# Side-chain replacements in a minibinder against an ABM domain-containing protein

The binder covered a surface of an ABM domain-containing protein where a helical stretch met several strands and a charged loop. All structures and binding outcomes described here were predicted by computer, not measured.

Target sequence: MIHVIATIELHAGQRDAFLGEFRKIVAPVLAEPGCLEYGPTLDTVTDIGAQLPARADVVTIVEKWESVEHLKQHLVAPHMEAYRPKVKDMVVKTTLVILDPA

Starting binder, 82 residues: GKSEEDKLYYEFLELLSKAIKKLKKIDDKSKSPDFKKAENELYDLLMYATYGGSVDDGIEESIELAKKIVKVFDKELKKRKR

Predicted starting complex, target first:
């Protein structure tokens, strides 16, 4: 089992449009073999002083997959092929981490 | 500009789609070292296309790599007849 965290920085004003496109793939991705968790998250505004300021133009994708091989099969899924051109002009930068439980 | 970047991006996606279709036709039993390398490079490009962000300075190099991957997959498919 692996965790995937994708931090997606979007052009100003594009976050709602991005979420609209992203939500279209959530159910198909959750139906993929080996998908355990998959969804977009937004920074929560809290009164916890240790929290960094909430980022208005960021979406964090939180994922869990049974294996790296399942993640690789996700990359070739038809709904991912359809998704990529829809969001290409919305994204400034993405950082990706793939993590083992410790 | 943006129109030229769009043309390169769609060329890149077309090559990735072609490579994916060919990969799905190749069984695991006869993967050569050259095929395994191209397969891993395809996953790297797909990770980039999915998570790498906006079009950057590497798009033309990515297109050339995708072309080479398709050629490797074509060679592997020619070894296999149905």
């Amino acid at each position: 089992m692996i965790h995937v965290i994708a931090t997606i920085e979007l052009h100003a004003g594009q976050r709602d449009a991005f979420l609209g496109e992203f939500r279209k793939i959530v159910a198909p991705v959750l139906a993929e073999p080996g998908c355990l968790e998959y969804g977009p998250t937004l920074d929560t505004v809290t009164d916890i002083g240790a929290q960094l300021p909430a980022r208005a133009d960021v979406v964090t994708i939180v994922e869990k997959w049974e294996s790296v091989e399942h993640l690789k099969q996700h990359l070739v899924a038809p709904h991912m092929e359809a998704y990529r051109p829809k969001v290409k002009d919305m994204v400034v930068k993405t950082t990706l981490v793939i993590l083992d439980p410790a | 500009g943006k129109s030229e970047e769009d043309k390169l991006y769609y060329e890149f996606l077309e090559l990735l789609s072609k490579a994916i279709k060919k990969l799905k036709k190749i069984d695991d039993k006869s993967k050569s070292p050259d095929f395994k390398k191209a397969e891993n490079e395809l996953y790297d490009l797909l990770m980039y296309a999915t998570y790498g962000g906006s079009v950057d300075d590497g798009i033309e190099e990515s297109i050339e790599l995708a072309k080479k991957i398709v050629k490797v997959f074509d060679k592997e498919l020619k070894k296999r007849k149905r």

Binder helix 1 ran from target Val76 past Glu81 and Pro85 to Lys88 and Asp89. Helix 2 crossed target Leu75 and Arg84 to reach the strands. Each variant was made from, and compared with, the best design so far, termed the reference. All replacements were in the binder.

## Leucine 13 to isoleucine, leucine 46 to isoleucine, threonine 50 to serine

Leu13 lay against target Pro85 and Leu46 against target Leu75, while Thr50 hydrogen-bonded to target Arg84. Predicted binding was far weaker. No reliable pose emerged to explain the cost of these chemically conservative replacements.

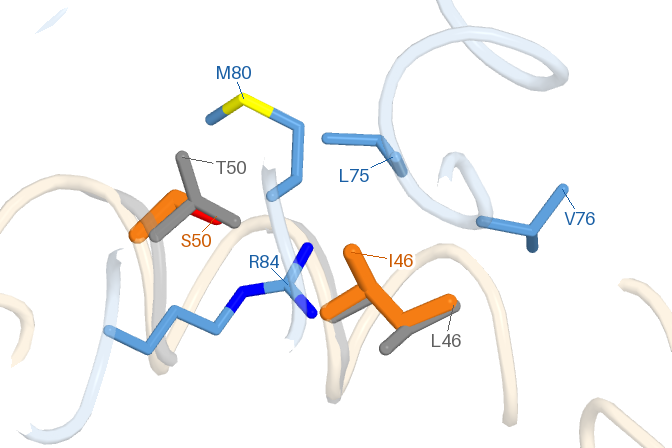
Leucine 46 to isoleucine and threonine 50 to serine, overlaid on the earlier pose (old side chains gray, new orange), with target Leu75 and Arg84 (blue). Throughout, dashed lines are the polar contacts of just the one model drawn; the description keeps to bonds found in a majority of the models.

## Tyrosine 43 to glutamine, tyrosine 51 to glutamine

On helix 2, Tyr43 touched target Lys72. Tyr51 contacted target Ala6, Thr94 and Leu96, hydrogen-bonding to Glu63 and, through backbone, Thr94. The variant was a much poorer predicted binder. It could not be placed confidently, perhaps because flexible, polar glutamines lacked the rings' packing surface.

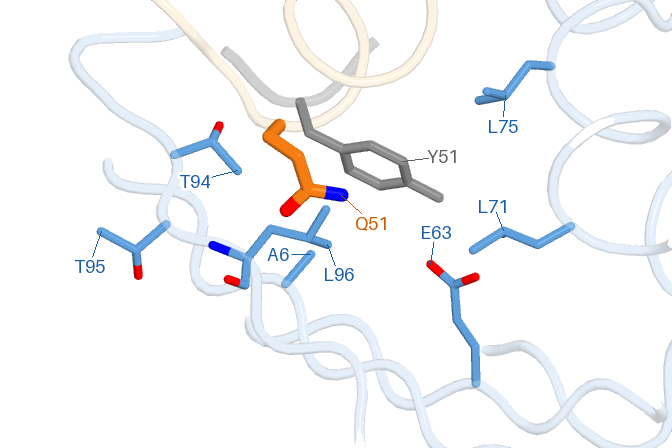
Tyrosine 51 to glutamine, overlaid on the earlier pose, with target Ala6, Glu63 and Leu96.

## Tyrosine 43 to glutamine, leucine 46 to phenylalanine, glycine 53 to phenylalanine

Tyr43 and Leu46 met target Lys72 and Leu75, respectively, and loop residue Gly53 grazed target Thr94. Computed binding went down sharply. The pose was uncertain, leaving the cause unresolved.

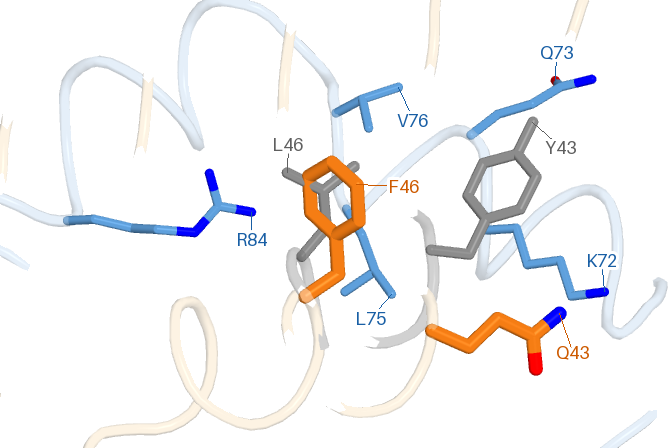
Tyrosine 43 to glutamine and leucine 46 to phenylalanine, with target Lys72 and Leu75.

## Glycine 1 to serine, glycine 53 to methionine

Gly1 had no stable target contact, and Gly53 only brushed target Thr94. This variant was predicted to bind better and became the reference. Met53 rested against target Thr94, plausibly extending the interface, whereas Ser1 stayed free. Binder Tyr43 also reached target Leu75, and binder Lys2 formed a salt bridge with target Asp89, near the like-charged Lys88.

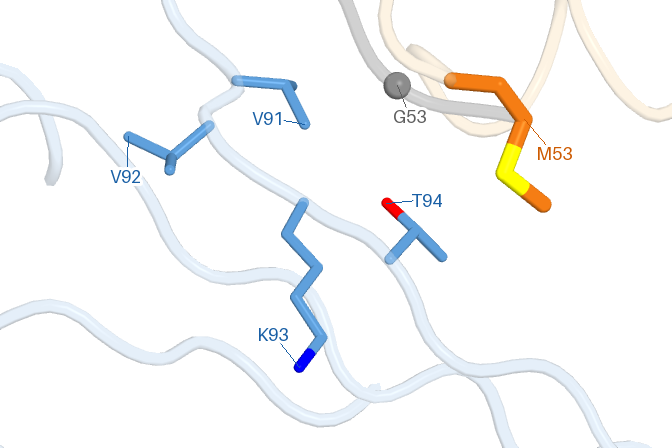
Glycine 53 to methionine, with target Val91 and Thr94.

## Threonine 50 to tryptophan, tyrosine 51 to methionine

Thr50 hydrogen-bonded to target Arg84, and Tyr51 sat against the strands. The pair was predicted to be very harmful. Trp50 contacted target Met80, Tyr83 and Arg84 without the hydrogen bond, and Met51 retained only packing against target Thr94 and Leu96. The added bulk apparently did not make up for the lost interactions.

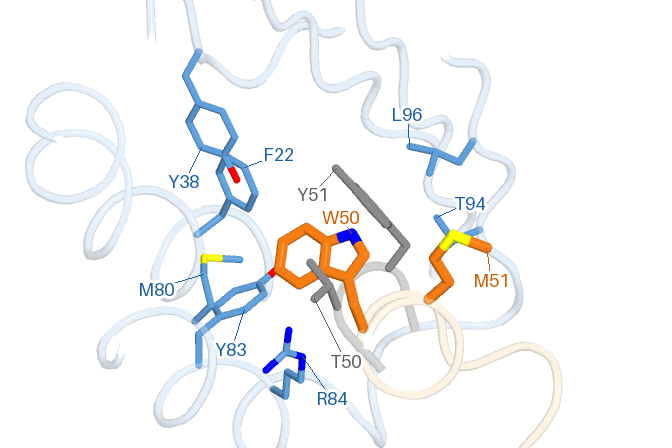
Threonine 50 to tryptophan and tyrosine 51 to methionine, with target Tyr83, Arg84 and Leu96.

## Isoleucine 20 to phenylalanine, methionine 47 to valine

Ile20, on helix 1, touched target Val76 and Glu81; Met47, on helix 2, touched target Leu75 and Leu96. The variant was predicted to bind far worse. Its placement was unreliable, though crowding by phenylalanine or valine's shorter reach may have contributed.

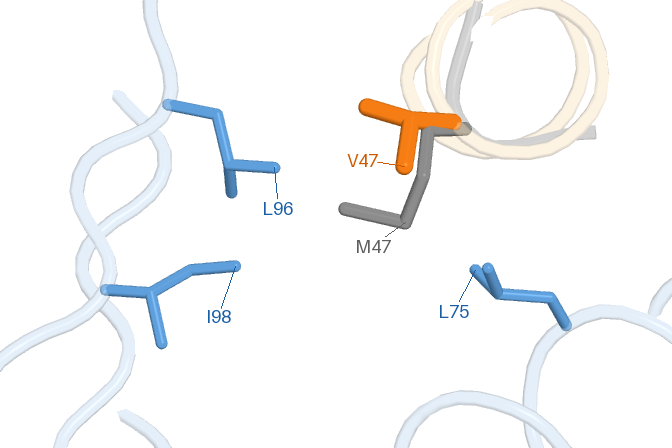
Methionine 47 to valine, with target Leu75 and Leu96.

## Tyrosine 9 to isoleucine, isoleucine 20 to alanine

Tyr9 lay along target Pro85 and Lys88 and hydrogen-bonded to the Arg84 backbone; Ile20 spanned target Val76 and Glu81. Predicted binding was weaker. Ile9 kept only target Lys88 and Ala20 only target Val76, suggesting a looser hold by helix 1, although binder Leu13 gained contact with target Arg84.

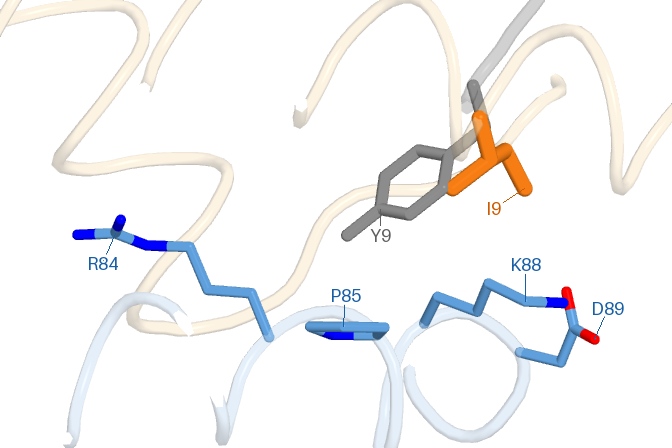
Tyrosine 9 to isoleucine, with target Arg84, Pro85 and Lys88.

## Glutamate 41 to leucine, valine 55 to tyrosine

Neither Glu41, on helix 2, nor Val55, in the following loop, consistently touched the target. Computed binding went up greatly, and both replacements were carried forward. The new residues also lacked stable target contacts, so the interface offered no explanation; an effect on the binder's own fold was possible.

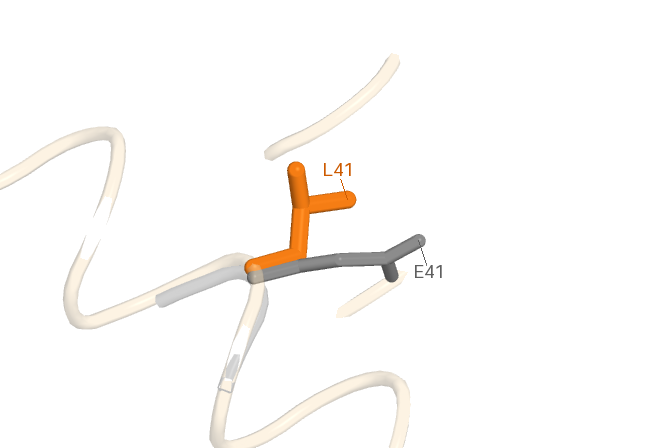
Glutamate 41 to leucine, with no target residue near enough to show.

## Threonine 50 to serine, tyrosine 51 to phenylalanine

Thr50 and Tyr51 hydrogen-bonded to target Arg84 and Glu63, respectively. The result was a far poorer predicted binder. Ser50 kept its bond, but Phe51 retained only packing against target Ala6 and Thr94. Binder Tyr9 lost target Pro85, and binder Ala49 lost target Arg84. The interface may have shifted, but neither replacement could be singled out.

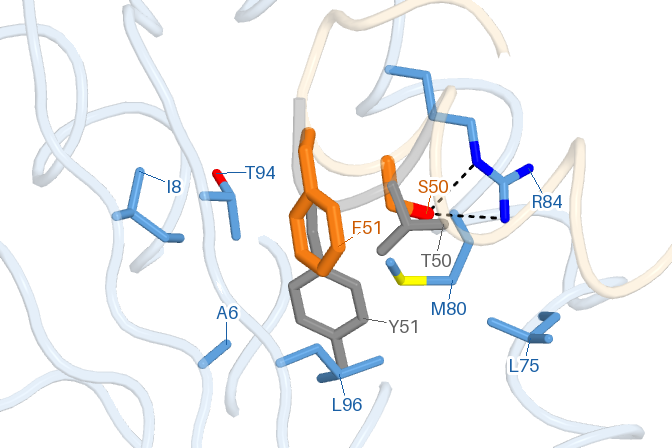
Threonine 50 to serine and tyrosine 51 to phenylalanine, with target Ala6, Arg84 and Thr94.

## Methionine 47 to phenylalanine, methionine 53 to isoleucine

Met47 contacted target Leu75 and Leu96, and Met53 target Thr94 and Leu96. Predicted binding was much weaker. Phe47 added target Leu71, but Ile53 disengaged, and binder Leu46 and Ala49 lost their packing against target Arg84. Flexible methionines may have fitted this surface better than stiffer side chains.

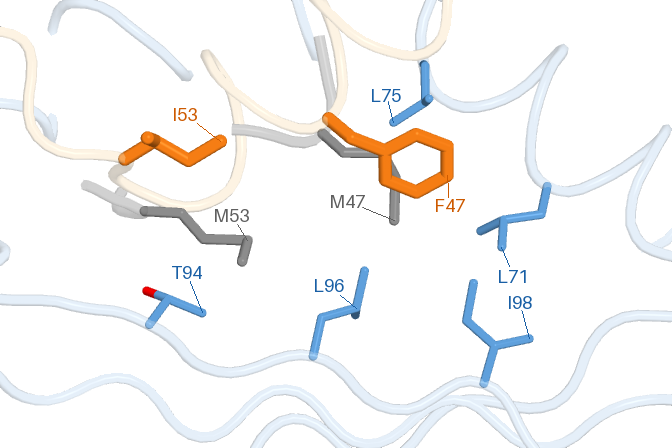
Methionine 47 to phenylalanine and methionine 53 to isoleucine, with target Leu71, Thr94 and Leu96.

## Tyrosine 51 to phenylalanine, aspartate 56 to glycine, serine 62 to aspartate

Tyr51 lay on the strands, bonded to target Glu63; Asp56 (loop) and Ser62 (helix 3) had no lasting target contacts. The combination was predicted to be helpful and became the reference.

Phe51 gave up that bond but contacted target Ala6, Ile8, Thr94 and Leu96, keeping the backbone bond to Thr94. Binder Leu46 gained a backbone hydrogen bond to target Arg84, and binder Met47 reached target Leu71. Since Phe51 had fared badly alongside Ser50, the accompanying replacements probably mattered, although Gly56 and Asp62 remained outside the interface.

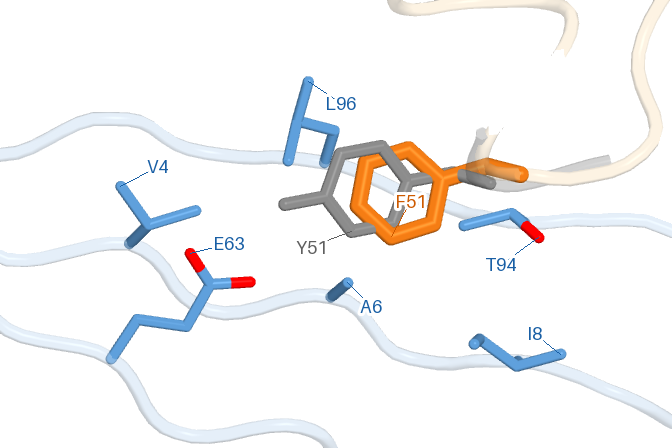
Tyrosine 51 to phenylalanine, with target Ala6, Ile8 and Glu63.

## Lysine 2 to glutamate, methionine 53 to glycine

Lys2 paired with target Asp89, and Met53 leaned on target Thr94. Computed binding went down steeply. Neither new residue held a contact, consistent with glutamate being unable to pair with aspartate and glycine offering no side chain to pack.

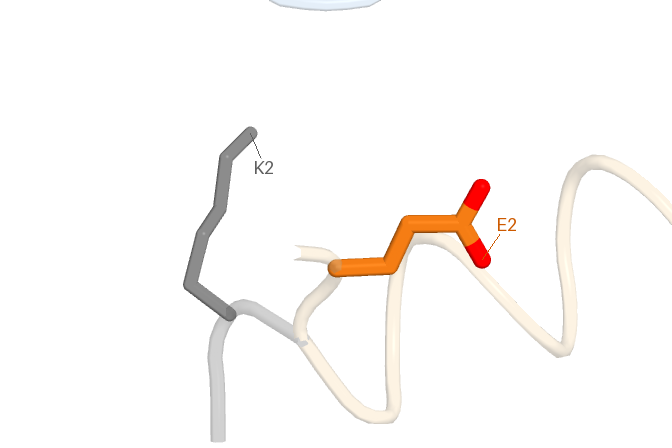
Lysine 2 to glutamate, with the old binder overlaid on the new pose and no target residue near enough to show.

## Isoleucine 20 to valine, phenylalanine 51 to leucine

Ile20 touched target Val76 and Glu81, while Phe51 covered the strands. The pair was predicted to be harmless but brought no gain, so the reference stood. Val20 kept target Val76; Leu51 lost target Ala6 and Ile8 but kept Thr94, Leu96 and the backbone bond. Somewhat smaller hydrophobic residues apparently sufficed.

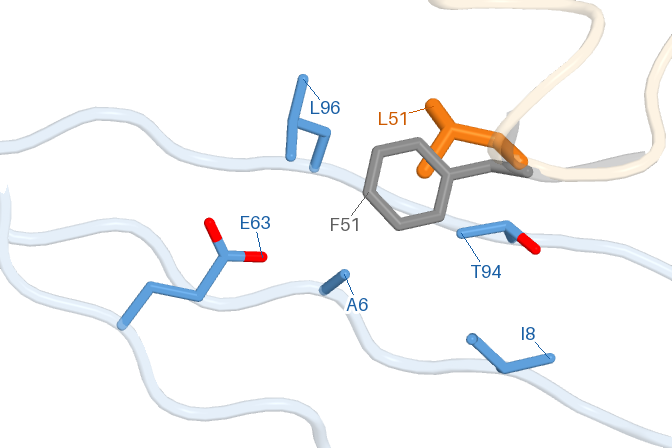
Phenylalanine 51 to leucine, with target Ala6, Thr94 and Leu96.

## Tyrosine 10 to proline, leucine 46 to valine

Tyr10 rested on target Pro85, and Leu46 on target Leu75 and Arg84. This variant was predicted to bind much worse. Val46 kept the same partners, but Pro10 had none, and binder Tyr9 lost its bond to the target Arg84 backbone. Proline, which lacks an amide hydrogen, may have distorted helix 1.

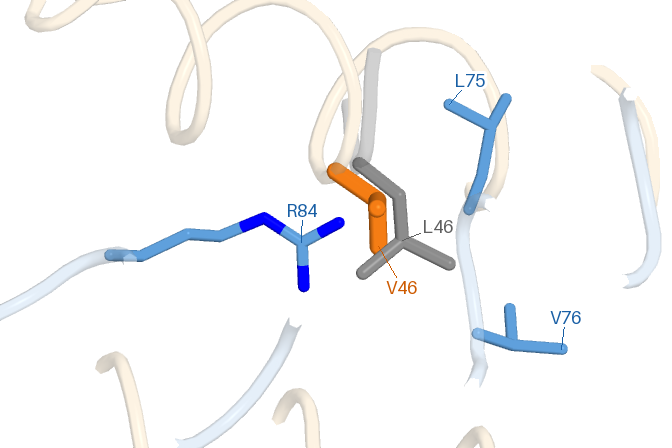
Leucine 46 to valine, with target Leu75 and Arg84.

## Lysine 2 to aspartate, leucine 46 to methionine

Lys2 formed the salt bridge to target Asp89, and Leu46 adjoined target Leu75 and Arg84. Together the replacements were predicted to be strongly harmful. Asp2 lost the bridge, and Met46 added target Val76 but lost the backbone bond to Arg84. Either charge reversal or altered packing could have been responsible.

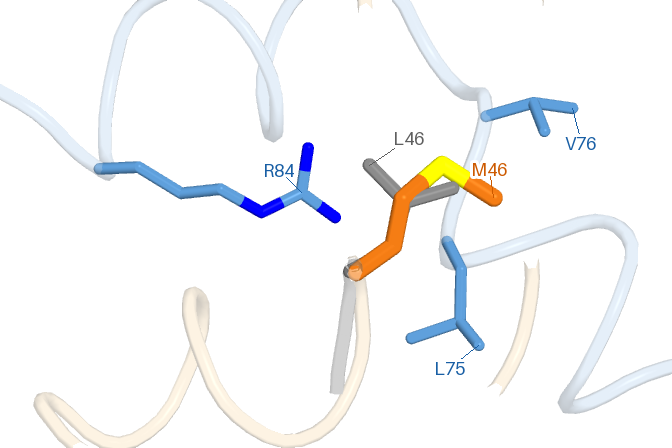
Leucine 46 to methionine, with target Leu75, Val76 and Arg84.

## Aspartate 6 to leucine, phenylalanine 51 to tyrosine

Asp6, on helix 1, formed a salt bridge with target Lys88 near the like-charged Asp89; Phe51 lay on the strands. Computed binding was essentially unchanged, and the reference was kept. Tyr51 regained the bond to target Glu63 and lost Ile8, while Leu6 merely skimmed target Asp89. The salt bridges from binder positions 2 and 6 both disappeared, suggesting that they were dispensable or compensated for.

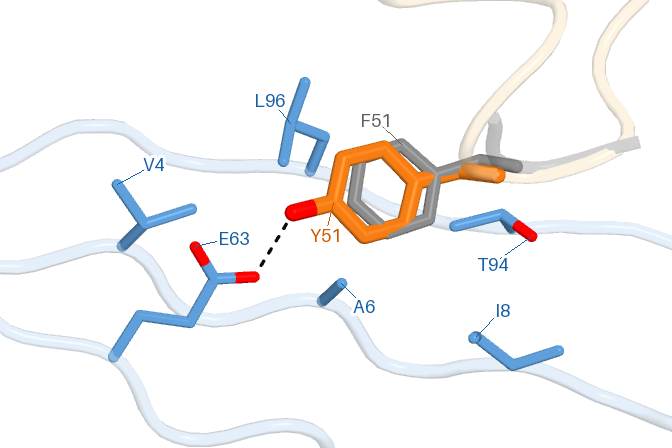
Phenylalanine 51 to tyrosine, with target Ile8, Glu63 and Thr94.

## Aspartate 6 to glutamine, leucine 46 to asparagine

Asp6 paired with target Lys88, and Leu46 sat against target Leu75 and Arg84. Predicted binding became far weaker. Gln6 disengaged, and binder Lys2 lost its bridge; Asn46 kept its contacts and added a hydrogen bond to target Arg84. Because losing both bridges had been tolerated before, a polar residue beside target Leu75 seemed the likelier cause.

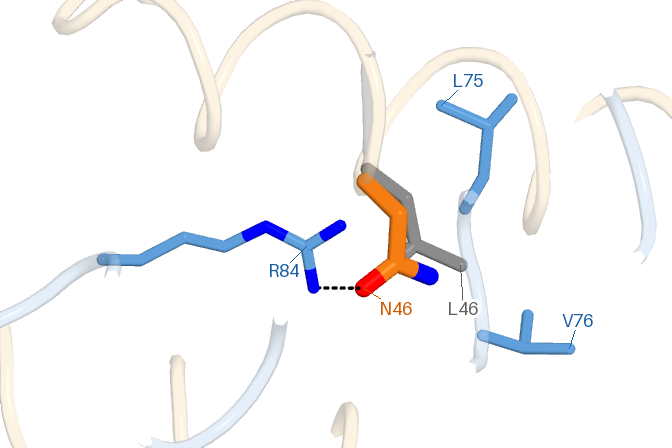
Leucine 46 to asparagine, with target Leu75 and Arg84.

## The final design and the target's preferences

The best design, a far better predicted binder than the start, carried Ser1, Leu41, Phe51, Met53, Tyr55, Gly56 and Asp62.

Final sequence: SKSEEDKLYYEFLELLSKAIKKLKKIDDKSKSPDFKKAENLLYDLLMYATFGMSYGDGIEEDIELAKKIVKVFDKELKKRKR

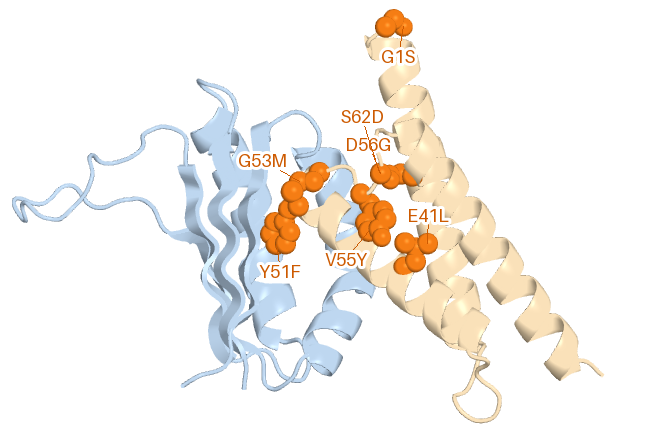
The final complex, with the target pale blue, the binder pale orange and the replaced side chains as orange spheres.

The predictions favored hydrophobic packing from binder helix 2 and its loop: Tyr43, Leu46 and Met47 around target Leu75, and Met53 on target Thr94. Position 51 accepted phenylalanine, tyrosine or leucine against the strands, while Thr50 supplied a hydrogen bond to target Arg84. On helix 1, they favored Tyr9, Tyr10 and Leu13 around target Pro85, and isoleucine or valine at position 20 against target Val76. Positions outside the interface also mattered, notably the pair 41 and 55.

The predictions argued against proline in helix 1, acidic residues at position 2, glutamine at 43 and loss of Met53. Because replacements always came in combination, these preferences remained inferences. The most consistent was to preserve Leu46 and Thr50: every variant altering either was predicted to bind far worse.